# Shaping a minibinder against a LuxR family regulator

A lysine on a loop stands beside a patch of valines and leucines on our target, a bacterial LuxR family transcriptional regulator. An 89-residue minibinder meets this site mainly through its second helix. All structures and binding changes here are computed, not measured.

Target sequence: MSKTIRILLVDDHAVVRVGLRALLDAQPDMEVVGEAATAADAVRQCAMLRPDVVLMDIRLPDRTGIDACAEIRRMGMPCQVLMLTSYADDALVLDALKAGAAGYVLKHLDTDDLVRAIRAVAEGDAVLDPKVTAAVVAQVQKAEEEQRRAAFRDLSDRELEVLALVAQGKSNAEIAEILTLSPVTVRNHVSTILQKLGLSNRIEAATYAVRHGIDVLVPSPGQPPDERK

Starting binder, our first working design: GLEEMRLAKIALNYRDIAAYRAHIAAEKTRVAELRIELPRSGDPDKGRYDIENNQFAIRVFQRLIEERFEHIARLKSKIANGSLDIKND

## Y to V at position 20, Y to F at 49, R to A at 59

Problem: Binder Y20, on helix 1, grazes target A22. On helix 2, Y49 hydrogen-bonds to target D57 and T85, and binder R59 to the target's K107 backbone. What happens when all three change?

Solution: Predicted binding is much weaker, and no reliable pose emerges. Lost hydrogen bonds may contribute, but no substitution can be singled out.

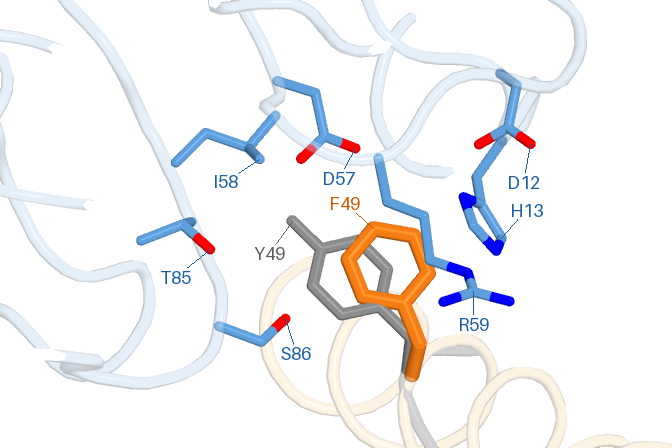
Y to F at position 49, overlaid on the earlier pose near target D57 and T85, with the old side chain gray, the new orange and the target blue. The close-ups each come from a single predicted structure, whose polar contacts are dashed; the discussion ignores those that don't recur across predictions.

## V to L at position 60, L to A at 64

Problem: On helix 2, V60 rests against target G19 and L23, and L64 against A22 and L23. What comes of enlarging one and shrinking the other?

Solution: Predicted binding is much stronger, and this becomes the working design. L60 additionally reaches target L20, while A64 keeps only A22. Binder Y20 and H23 settle against target A22 and V18, suggesting that the pair lets both helices sit closer.

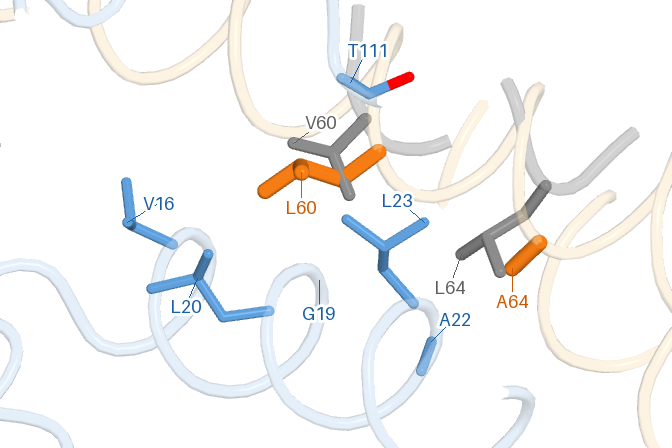
V to L at position 60 and L to A at 64, near target G19, L20, A22 and L23.

## Y to D at position 49

Problem: Binder Y49 now touches target H13, R59, S86 and Y87 and hydrogen-bonds to D57. How does a short acid fare?

Solution: The substitution is predicted to be harmless but is not kept. D49 only brushes these loops, so the ring's contacts may contribute little overall.

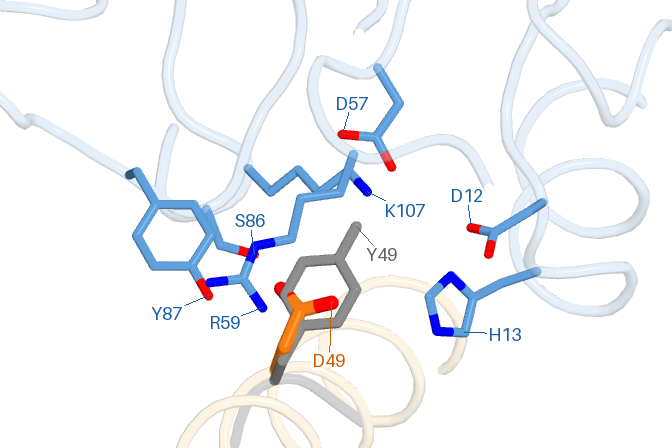
Y to D at position 49, near target H13, D57, R59 and Y87.

## K to R at position 46

Problem: Binder K46, on helix 2, lightly touches target R59. Does arginine make a difference?

Solution: Predicted binding is about the same, and K46 stays. R46 lies near the like charge of target R59, but lysine is positive too, perhaps explaining the tie.

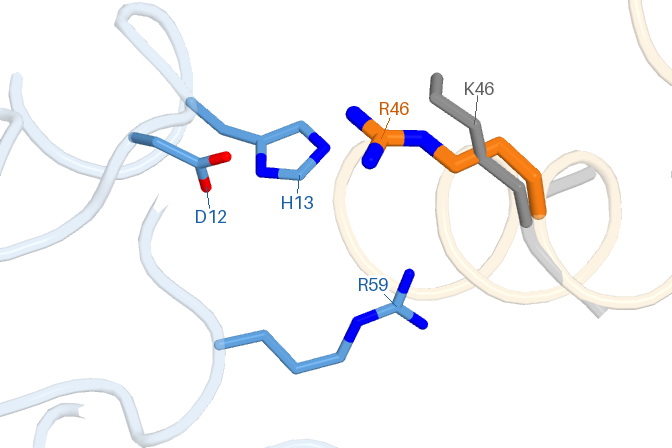
K to R at position 46, near target R59.

## Y to K at position 20

Problem: Binder Y20 lies against target A22. What if a flexible, charged chain replaces the ring?

Solution: This is predicted to be very harmful. K20 still touches A22, while binder H23 loses target V18 and N53 gains a hydrogen bond to target H13. The ring may steady helix 1, though the contacts do not explain so large a drop.

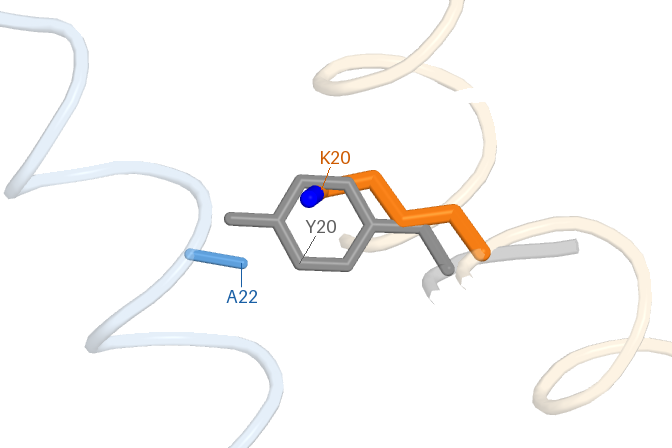
Y to K at position 20, beside target A22.

## E to L at position 67

Problem: Binder E67, on helix 2, touches target A26, hydrogen-bonds to Q27 and sits near D112. How does leucine compare?

Solution: The substitution is predicted to be helpful and joins the working design. L67 retains only the A26 contact. Relieving repulsion from target D112 probably outweighs the lost hydrogen bond.

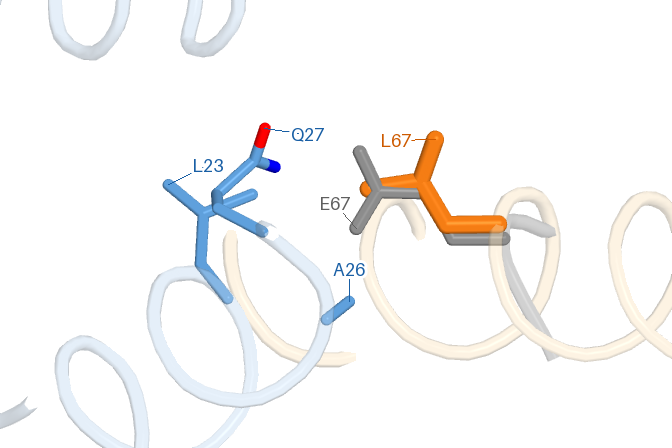
E to L at position 67, near target A26 and Q27.

## D to K at position 16, E to A at 27, E to D at 52

Problem: On helix 1, D16 has no lasting target contact and E27 leans on target V15. On helix 2, E52 skims target S86 and H108. What do these substitutions do together?

Solution: Predicted binding is stronger, and all three carry forward. K16 stays clear, A27 and D52 make only glancing contacts, and binder N53 gains a hydrogen bond to target H13. Reduced negative charge might help, but the cause remains unclear.

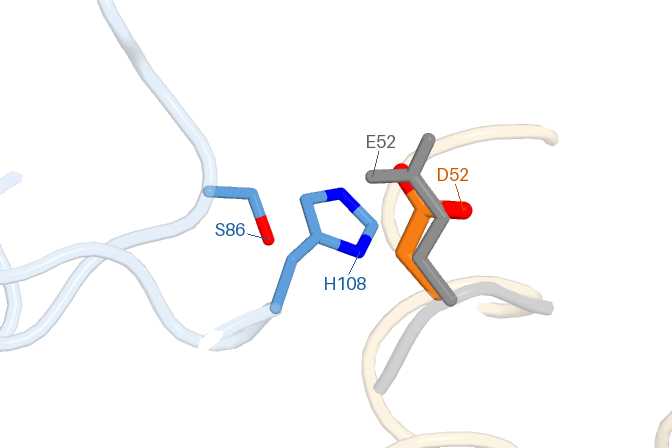
E to D at position 52, near target S86 and H108.

## N to D at position 53

Problem: Binder N53, on helix 2, hydrogen-bonds to target H13 and K107. What does a negative charge do here?

Solution: Predicted binding hardly moves, so N53 stays. D53 forms a salt bridge with K107 but lies near target D11 and D57, and binder Y49 loses contacts. Gains and costs plausibly cancel.

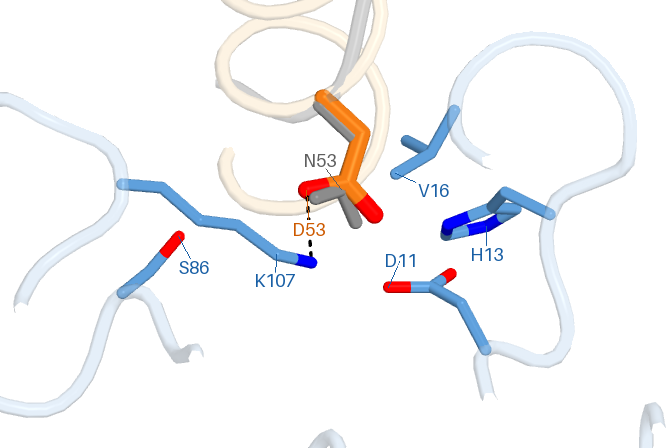
N to D at position 53, near target D11, H13 and K107.

## R to N at positions 63 and 68

Problem: On helix 2, R63 touches target L23 and T111 and forms a salt bridge with D112, while R68 touches A26. How do shorter, neutral side chains fare?

Solution: The pair is predicted to be harmful. N63 trades the salt bridge for a hydrogen bond to T111, and N68 loses steady contact. The missing charge pair is a plausible but unisolated cause.

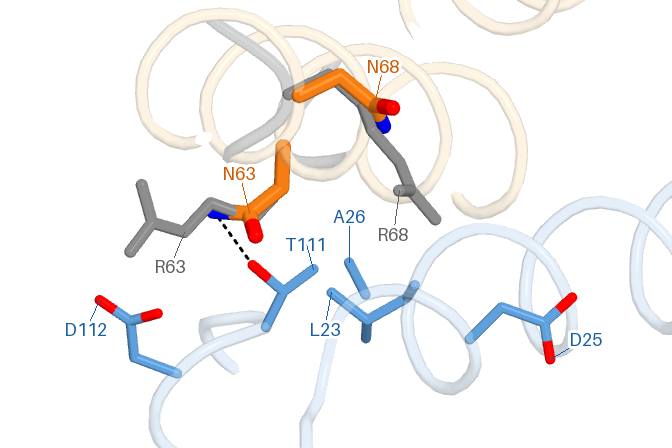
R to N at positions 63 and 68, near target A26, T111 and D112.

## Y to K at position 49, L to F at 60

Problem: Binder Y49 lies across the target's loops, and L60 meets target G19, L20 and L23. What follows from adding charge at one and bulk at the other?

Solution: Predicted binding is weaker. K49 hydrogen-bonds to target Y87 but sits near the target's positive R59. F60 reaches target T111, while binder F56 loses target V16 and L20. Repulsion or crowding could be responsible.

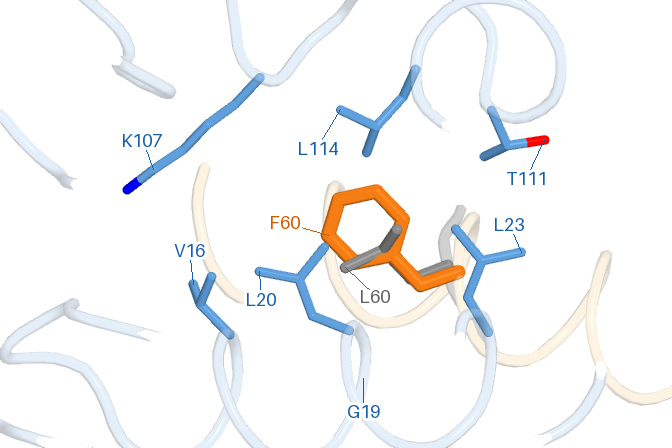
L to F at position 60, near target L20, L23 and T111.

## D to W at position 45, N to I at 53, A to Y at 64

Problem: Along helix 2, D45 grazes target R59, N53 bonds to H13 and K107, and A64 touches A22. How does a more hydrophobic face perform?

Solution: This variant is predicted to be harmful. W45 brushes target Y87 and Y64 reaches A26, but I53 cannot form side-chain hydrogen bonds, and binder Y49 and D50 lose theirs. Extra packing apparently fails to compensate.

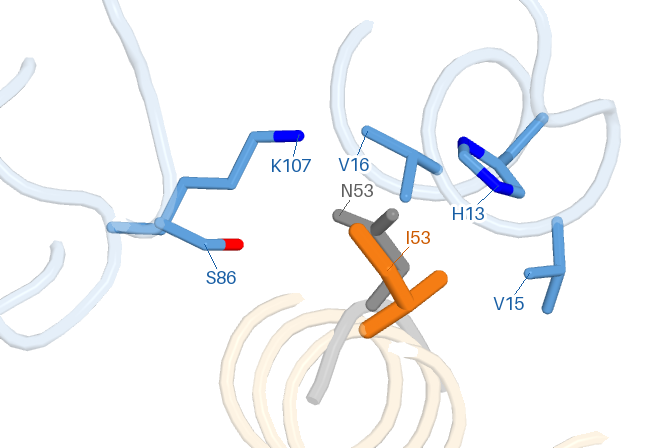
N to I at position 53, near target H13, V16 and K107.

## Y to H at position 20, F to E at 56, A to L at 64

Problem: Binder Y20 and A64 both touch target A22, while F56, on helix 2, nestles among target V16, L20, L84 and K107. What does this combination do?

Solution: Predicted binding is much weaker. E56 bonds to the target's H108 backbone but leaves V16, L20 and L84. H20 loses contact, and L64 adds target G19 and L23. Uncovering the hydrophobic patch is probably costly, though the other substitutions may share the blame.

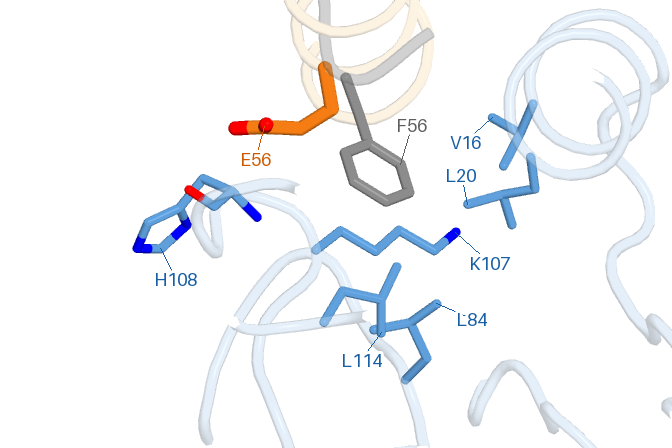
F to E at position 56, near target V16, L20, L84 and K107.

## L to F at position 60, R to H at 68

Problem: Binder L60 sits against target G19, L20 and L23, and R68 against A26. What if both become rings?

Solution: The pair is predicted to be very harmful. F60 extends to target T111 and L114, while H68 scarcely reaches A26. Both variants containing F60 fare poorly, hinting that it is too bulky, although neither tests it alone.

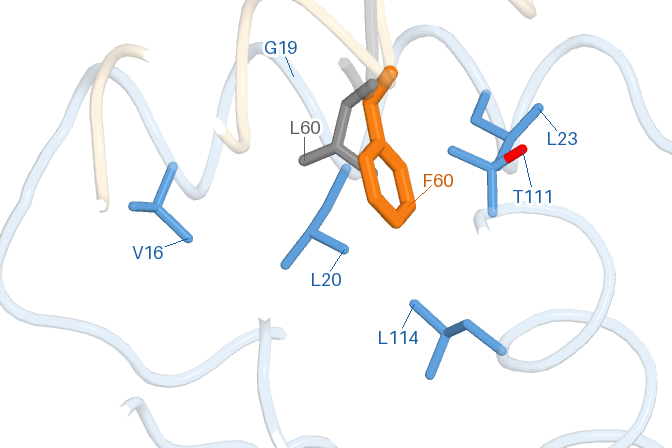
L to F at position 60, near target L23, T111 and L114.

## R to L at position 59

Problem: Binder R59 hydrogen-bonds to the target backbone at K107 and L109 and touches H108. How does a nonpolar replacement fare?

Solution: It is predicted to be harmless, though it is not adopted. L59 merely grazes target T111. Those hydrogen bonds may be worth little more than bonds to water.

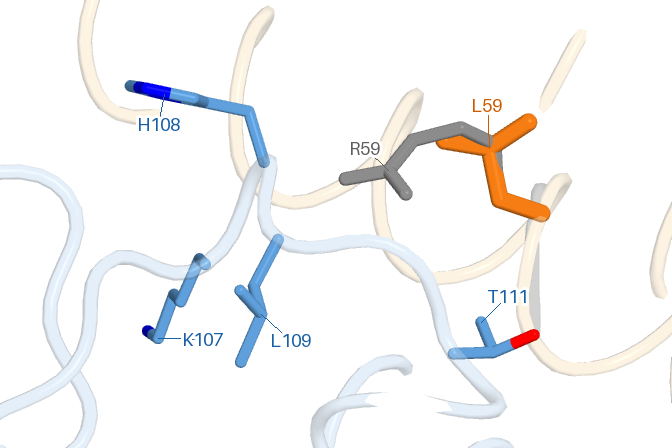
R to L at position 59, near target K107, H108, L109 and T111.

## E to R at position 3

Problem: Binder E3, on helix 1, makes no stable target contact. Does reversing its charge matter?

Solution: Predicted binding is essentially unchanged, and E3 stays. R3 is probably too distant to matter.

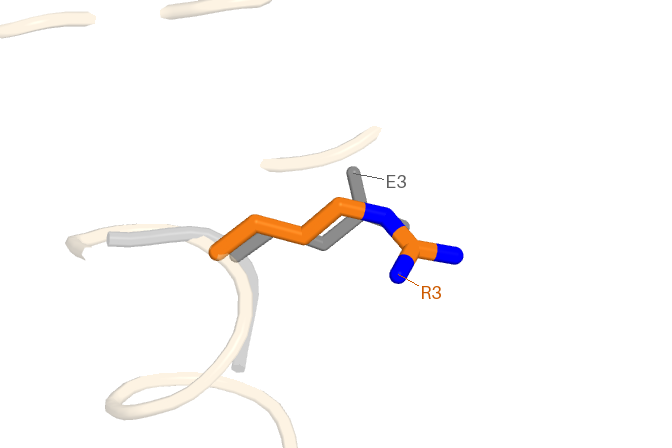
E to R at position 3, with no target residue near enough to draw.

## What this target wants

The best design combines V to L at position 60, L to A at 64, E to L at 67, D to K at 16, E to A at 27 and E to D at 52. Its interface is confidently modelled, and its predicted binding is much stronger than the start's.

Final sequence: GLEEMRLAKIALNYRKIAAYRAHIAAAKTRVAELRIELPRSGDPDKGRYDIDNNQFAIRLFQRAIELRFEHIARLKSKIANGSLDIKND

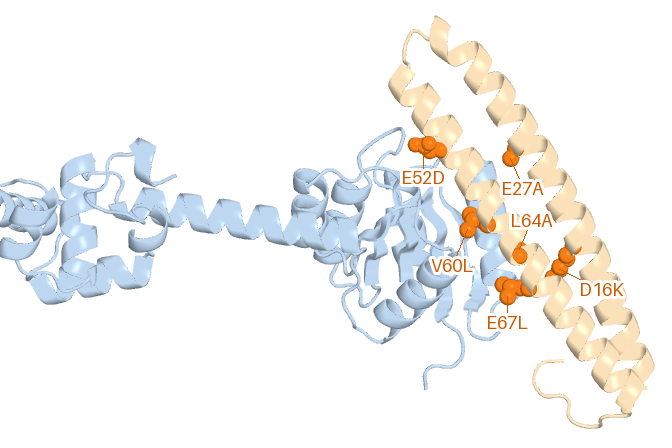
The final complex, with the target pale blue, the binder pale orange and substituted side chains as orange spheres.

The predictions favor a closely fitted hydrophobic face: binder F56 against target V16, L20 and L84, leucine at 60 paired with alanine at 64, tyrosine at 20 over target A22, and leucine rather than glutamate at 67. Around it, they favor a polar residue at 53 facing target H13 and K107, and probably arginine at 63 opposite target D112. Binder positions 3, 46, 49 and 59 each tolerate the one substitution tested alone.

The predictions argue against lysine at binder position 20. Less certainly, because these substitutions come in combinations, they also disfavor an acid at 56, extra bulk at 60 or 64, and removing the arginines at 63 and 68.